A two-helix minibinder against a bacterial N-acetyltransferase

The target was a bacterial N-acetyltransferase, or possibly one domain of it. The site of interest spanned helices, strands and loops, and mixed charged side chains with prolines and tryptophans.

Target sequence: MEEAIIRPARESDLPQIHAIYNDAVLTTTATWDYEPWPWETRLAWWQEHEADPTCPVFVSEVAGDVAGFAYLSWFRSKIGYRFTREDTIYIDPAYQGKGLARPLLSRAVETARADGMRAVLGVIEASNERSIRLHKGLGFVETARLPATGFKFGRWLDCVYLQLLFPEPGA

Starting binder, 76 residues: MEVRYTPDEYLALLDQAARDYDAVSERYAERQKRPVGSEEERRRQEEEDARDEAAIKAAKARINQLYREYREAERQ

Folding the sequences together gives this model.
């Protein structure tokens, strides 16, 4: 496999990011959206991330394709959460199982640490063992498991919270 | 790989290709919400699903191809 390049996303990546995410909506429980995002929603999402340097978007590029993307968001919108980020990561199924996810997620986590965040959370559907192992491999710890909080494809889904807690500033 | 357009023209084509992808994927998702009463209705929906799944794959392939051409146009 040609070597992956991990870099900040740019607007020209959005059609491939859009297709990766919307395929996941249609076919997986990695997201609990039922509706593919309209393109305008993807553009608005991009503008929000572009406007907030503490919520960057990164891509993994392989042989001219966007093979996956990862980004940071505020965990919740209230100002008290300003030091907590949630990570999100998707790998195009054609590129899964090739070791692309760990370097990509690591880049997002390192950005949060460098920006002075206190914690990063991954919010993961419980059957997604690969994502759980990926996060644990980077030092995340399971801090919550909420049974039956989602429903998709005719079945109840459990939510797992994985947390990476950074040292307090000045420690 | 043949470059047929300027980088700005490719960006416009990529935007339109994303909208084309939306049209098919939204149609597919909307059909999944509808209850199906008869076996004939179910069979018809399965045929429509198969056509839309193929169209979604084709729309994704077009986005990927336009992106590769865009990257080549940037190098020129």
């Amino acid at each position: 496999m040609e070597e992956a390049i991990i870099r900040p996303a740019r607007e020209s990546d959005l059609p491939q990011i859009h297709a990766i995410y919307n395929d996941a909506v249609l076919t997986t429980t990695a997201t609990w959206d039922y509706e593919p995002w309209p393109w305008e929603t993807r553009l608005a999402w991009w503008q929000e991330h572009e406007a907030d340097p503490t919520c960057p978007v990164f891509v993994s590029e392989v042989a001219g394709d966007v093979a996956g993307f990862a980004y940071l968001s505020w965990f919740r919108s209230k100002i008290g959460y300003r030091f907590t980020r949630e990570d999100t990561i998707y790998i195009d199924p054609a590129y899964q199982g090739k070791g692309l996810a760990r370097p990509l997620l690591s880049r997002a986590v390192e950005t949060a640490r460098a920006d002075g965040m206190r914690a990063v959370l991954g919010v993961i559907e419980a059957s997604n063992e690969r994502s759980i192992r990926l996060h644990k491999g980077l030092g995340f710890v399971e801090t919550a498991r909420l049974p039956a909080t989602g429903f998709k494809f005719g079945r109840w889904l459990d939510c797992v919270y994985l947390q990476l807690l950074f040292p307090e500033p000045g420690a | 790989m043949e470059v047929r357009y300027t980088p700005d023209e490719y960006l416009a084509l990529l935007d339109q290709a994303a909208r084309d992808y939306d049209a098919v994927s939204e149609r597919y998702a909307e059909r999944q919400k509808r209850p199906v009463g008869s076996e004939e209705e179910r069979r018809r929906q399965e045929e429509e699903d198969a056509r839309d799944e193929a169209a979604i794959k084709a729309a994704k392939a077009r986005i990927n191809q336009l992106y590769r051409e865009y990257r080549e146009a940037e190098r020129q």

All the structures and effects described here came from models, and none has been checked at the bench. Each candidate was built from the best design so far, the reference, and compared with it. The first reference was the starting binder, which the modelling could not place reliably on the target.

We began with L14M, in the binder's first helix, and computed binding went down. Methionine is a more flexible hydrophobic residue than leucine, but neither version had a dependable position on the target, so contacts could not explain the difference.

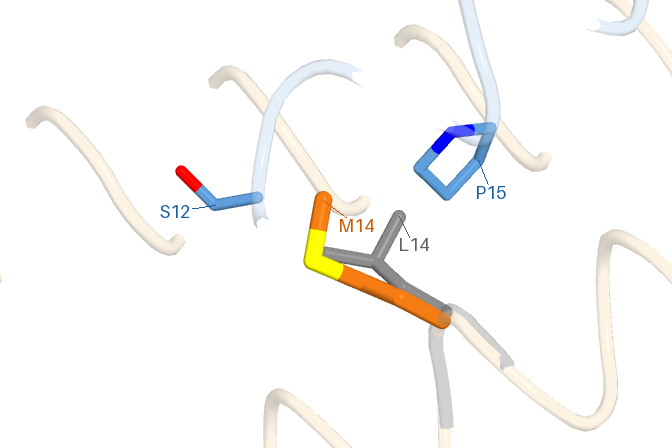
Binder substitution L14M near target S12 and P15, with the old side chain in gray, the new one in orange and the target's residues in blue. Dashes in these pictures mark polar contacts in a single prediction; some don't hold up in repeat predictions, and the text doesn't count them.

The next candidate combined K33R in the first helix with I63Q, N64H and Y67N in the second. Predicted binding was reduced. Two large, partly or wholly hydrophobic side chains had become polar amides, but the placement remained uncertain and no single substitution could be blamed.

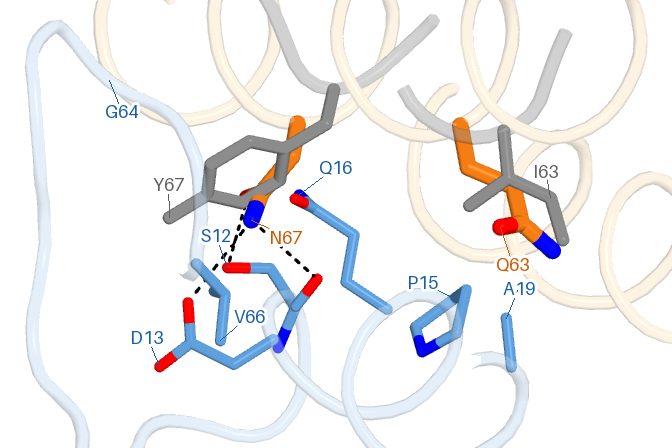
Binder substitutions Y67N and I63Q, with target residues including S12, P15 and Q16.

With S25P and I63V, the modelled interface deteriorated. Proline tends to disrupt a helix, here the first, and valine offered less hydrophobic surface than isoleucine on the second. Either might have mattered, though again there were no trustworthy contacts to consult.

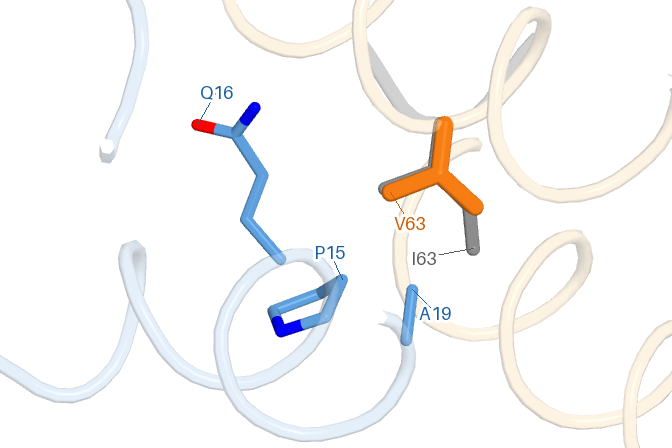
Binder substitution I63V, with target P15, Q16 and A19.

K60H and N64L, both in the second helix, lowered computed binding. They removed a positive charge and made a polar position hydrophobic. The binder still had no settled location, leaving the cause unclear and the starting design as the reference.

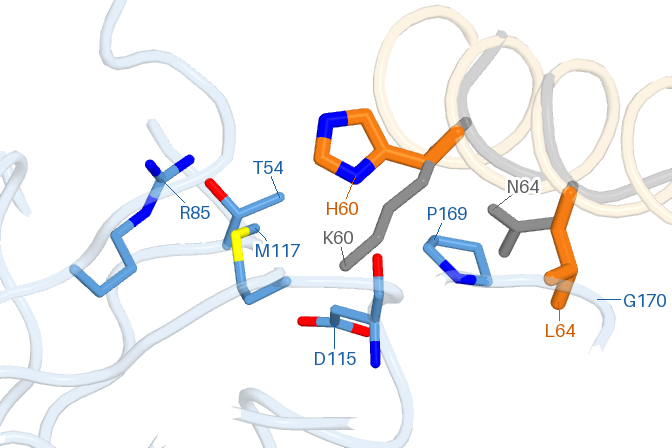
Binder substitutions K60H and N64L, with the old binder laid onto the new pose and target residues including R85, D115 and M117.

Then came D15E in the first helix and N64K in the second, and predicted binding was greatly improved. The binder now had a well-defined position. Its E15 lay against target W39 and hydrogen-bonded to it, while its K64 formed salt bridges with target D65 and D92. Glutamate reaches farther than aspartate, and lysine complements an acidic patch, so both plausibly helped, although this candidate could not separate them. Both were carried into the new reference.

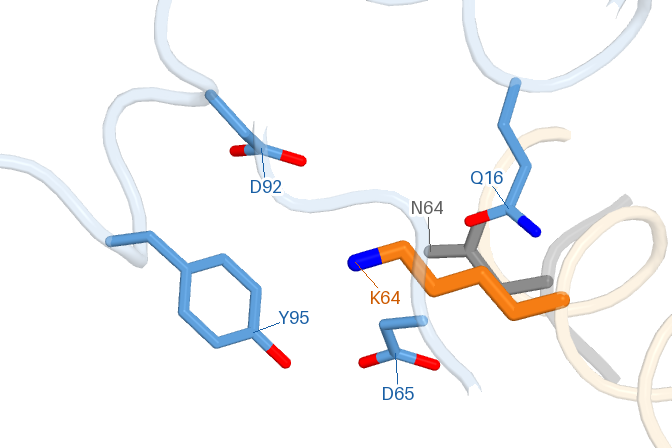
Binder substitution N64K, with target Q16, D65, D92 and Y95.

For R19K with S25G, in the first helix, computed binding fell. Lysine preserved the arginine's contact with target W39 and its salt bridge to E40. Glycine, however, only grazed target L26 and P36, whereas serine had rested on P36. Binder A29 also lost contact with P36, and binder Y21 lost a hydrogen bond to the backbone of target A19. Glycine may have loosened the helix, but it was not tried alone.

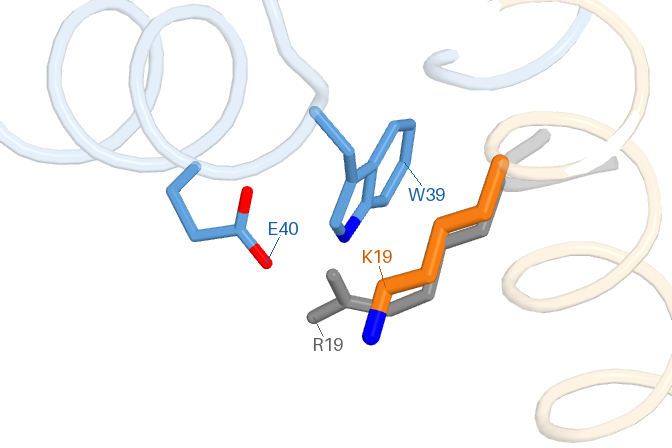
Binder substitution R19K, with target W39 and E40.

The single substitution Y70W, in the second helix, made the modelled interface deteriorate sharply. The tyrosine had sat against target S12, and with tryptophan the whole binder lost its reliable placement. The larger double ring was probably hard to accommodate there.

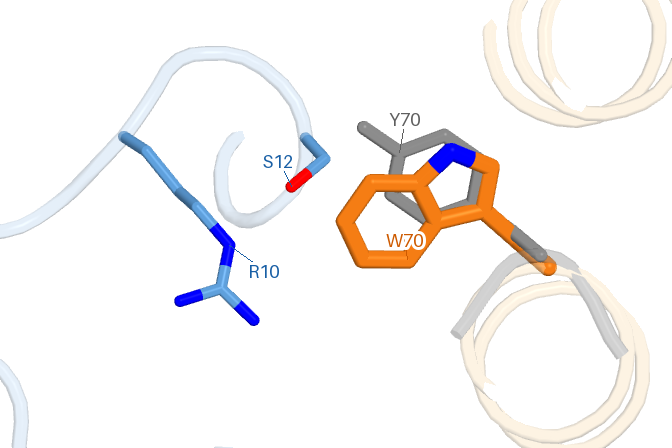
Binder substitution Y70W, with target R10 and S12.

Y21K together with K64H strongly reduced predicted binding. Binder Y21, in the first helix, had leaned on target A19 and N22 and hydrogen-bonded to A19's backbone and to D23. Binder K64 had paired with target D65 and D92. Lysine lacks the ring and hydroxyl, and histidine is shorter than lysine and mostly uncharged. With both helices altered, the position on the target became uncertain, and either loss could have been responsible.

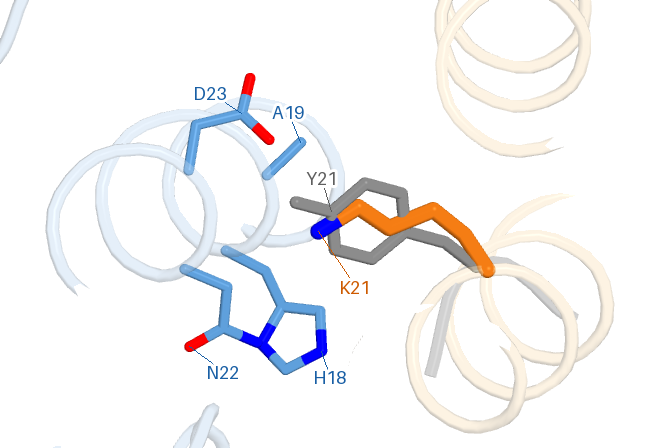
Binder substitution Y21K, with the variant laid onto the earlier design's pose beside target H18, A19, N22 and D23.

Next was E26F, in the first helix, and computed binding went up. The glutamate had only brushed target P36 and P38, whereas phenylalanine settled against the loop of P36, W37 and P38. Aromatic rings sit well on prolines, which likely explained the gain, even though binder D22 and S25 gave up contacts with that loop. The design with F26 became the reference.

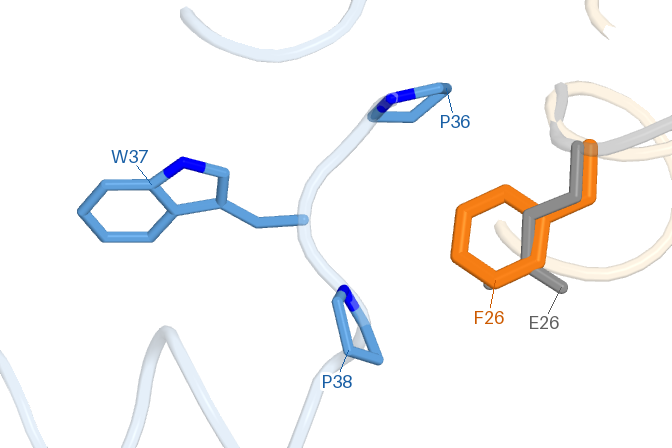
Binder substitution E26F, with target P36, W37 and P38.

When R68H and R71Y were introduced in the second helix, the modelled interface deteriorated markedly. Binder R68 had formed a salt bridge with target D65, and R71 with target E61. Histidine made no lasting contact, and tyrosine merely skimmed target R10. Although R71 had been close to the positive R7 and R10 of the target, relieving that repulsion apparently did not make up for the lost salt bridges.

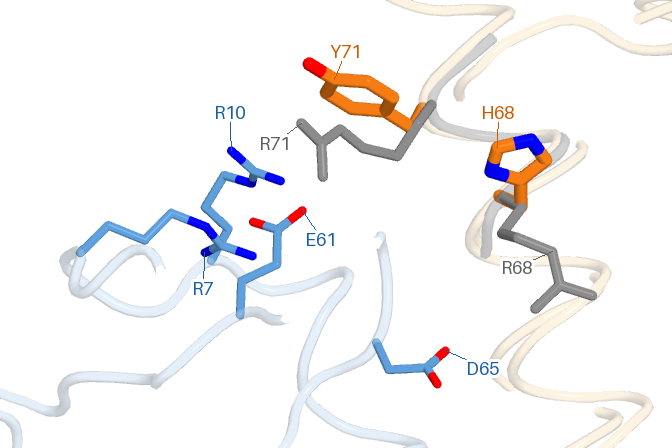
Binder substitutions R71Y and R68H, with target R7, R10, E61 and D65.

K64N restored the original asparagine, and predicted binding was reduced. In this reference the lysine lay against target D65 and formed a salt bridge with it, while the shorter, neutral asparagine hardly reached Q16 or D65. Binder K60 picked up a salt bridge with target D92 and other contacts shifted, without making good the loss. Because this substitution stood alone, it showed that lysine at 64 contributed in its own right, probably through its charge and reach.

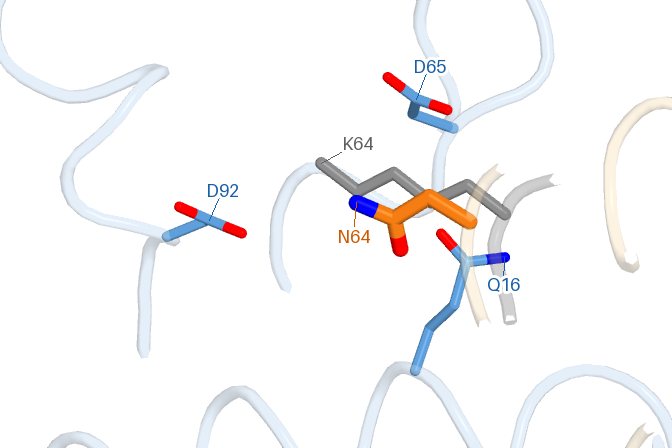
Binder substitution K64N, with target Q16, D65 and D92.

The following candidate brought D49E, E53R, Y67F and Y70F to the second helix, and the modelled interface improved. Positions 49 and 53 had no persistent contact with the target before or after. Binder F67 stayed against target S12 and G64 but lost the tyrosine's hydrogen bonds to R7 and D13, and F70 stayed against S12. Elsewhere, binder E74 gained a salt bridge with target R10, and binder D22 traded packing against H18 for P38. Binder K64 lost its salt bridge to D65, though it paired with D92. The rings appeared to suffice without their hydroxyls, but no one substitution could be credited. All four passed into the new reference.

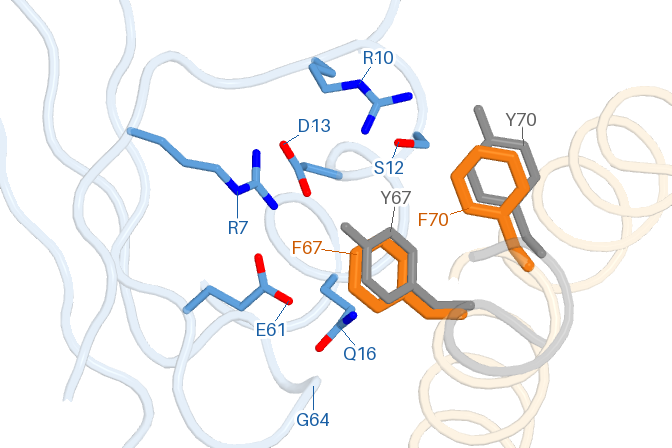
Binder substitutions Y67F and Y70F, with target residues including R7, S12, D13 and G64.

Y5H left predicted binding essentially unchanged. The position was in a loop near the binder's N terminus, where neither side chain engaged the target in any sustained way. The reference kept its tyrosine.

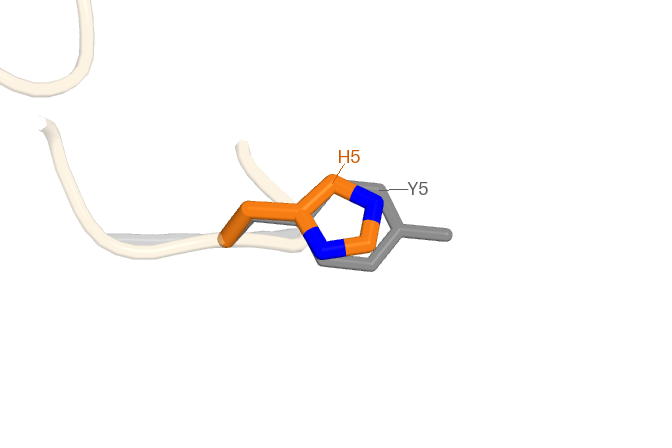
Binder substitution Y5H, with no target residue close enough to be drawn.

With D22W and S25W, in the first helix, computed binding went down steeply. Binder D22 had hydrogen-bonded to target H18 and the backbone of W39, while nestling against P38 and W39. Binder S25 had only lightly met L26 and P36. The double tryptophan variant could not be placed reliably, perhaps because of crowding, the loss of the aspartate's hydrogen bonds, or both.

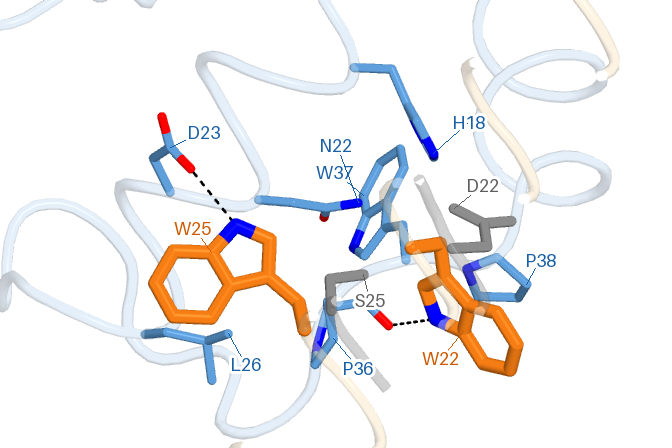
Binder substitutions D22W and S25W, with target residues including H18, L26, P36 and P38.

Another candidate carried R19Y, S25A and F26S in the first helix and K64E in the second. The modelled interface deteriorated. Tyrosine still lay against target W39 but replaced the salt bridge to E40 with a hydrogen bond, and alanine made contact with P36. Serine gave up nearly all of the phenylalanine's cover of the P36 to P38 loop, and glutamate put a negative charge beside target D92, where lysine had formed a salt bridge. The substitutions at 26 and 64 were the likeliest causes, given the earlier single changes there.

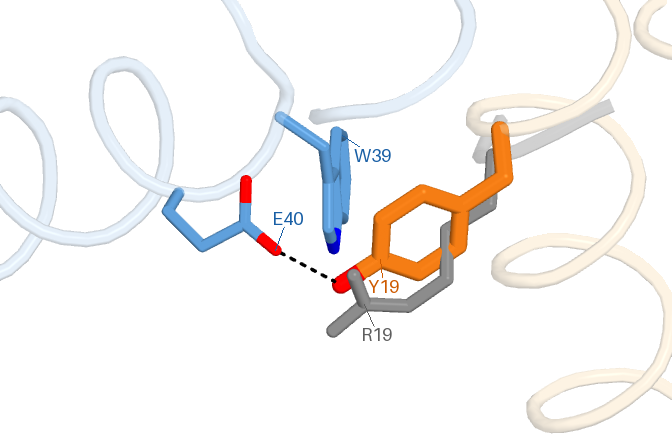
Binder substitution R19Y, with target W39 and E40.

The best design overall therefore carried D15E, E26F, D49E, E53R, N64K, Y67F and Y70F. Its predicted binding was far better than that of the start, and its interface was modelled with confidence.

Final binder: MEVRYTPDEYLALLEQAARDYDAVSFRYAERQKRPVGSEEERRRQEEEEARDRAAIKAAKARIKQLFREFREAERQ

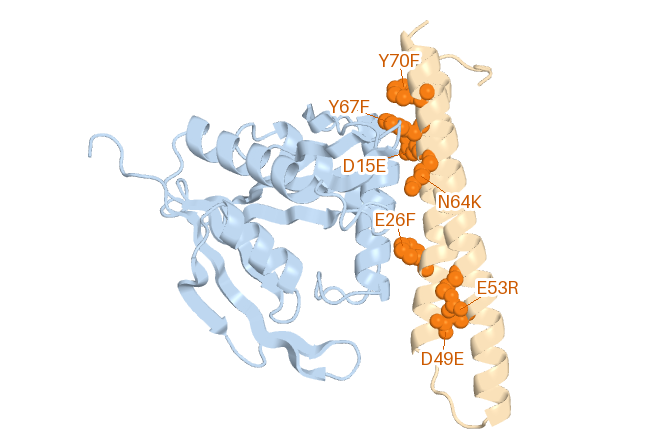
The final complex, with the target in pale blue, the binder in pale orange and side chains that differ from the start as orange spheres.

So what did this target want from a binder? On the first helix, the predictions favored an aromatic ring at 26, covering target P36, W37 and P38. Around target W39 they favored E15, R19 and D22, with R19 also pairing with target E40, and nearby they favored Y21 against target H18, A19 and N22. The evidence for those four positions came only from combined substitutions.

On the second helix, the predictions favored long, positive side chains facing the target's acids: K64 near D65 and D92 and, judged as a pair, R68 at D65 and R71 at E61. Single aromatic rings at 67 and 70 suited the surface around target S12, while binder E74 complemented target R10. The things to avoid, by the same predictions, were tryptophan at 70, tryptophans at 22 and 25 together, and the loss of the ring at 26 or the positive charge at 64.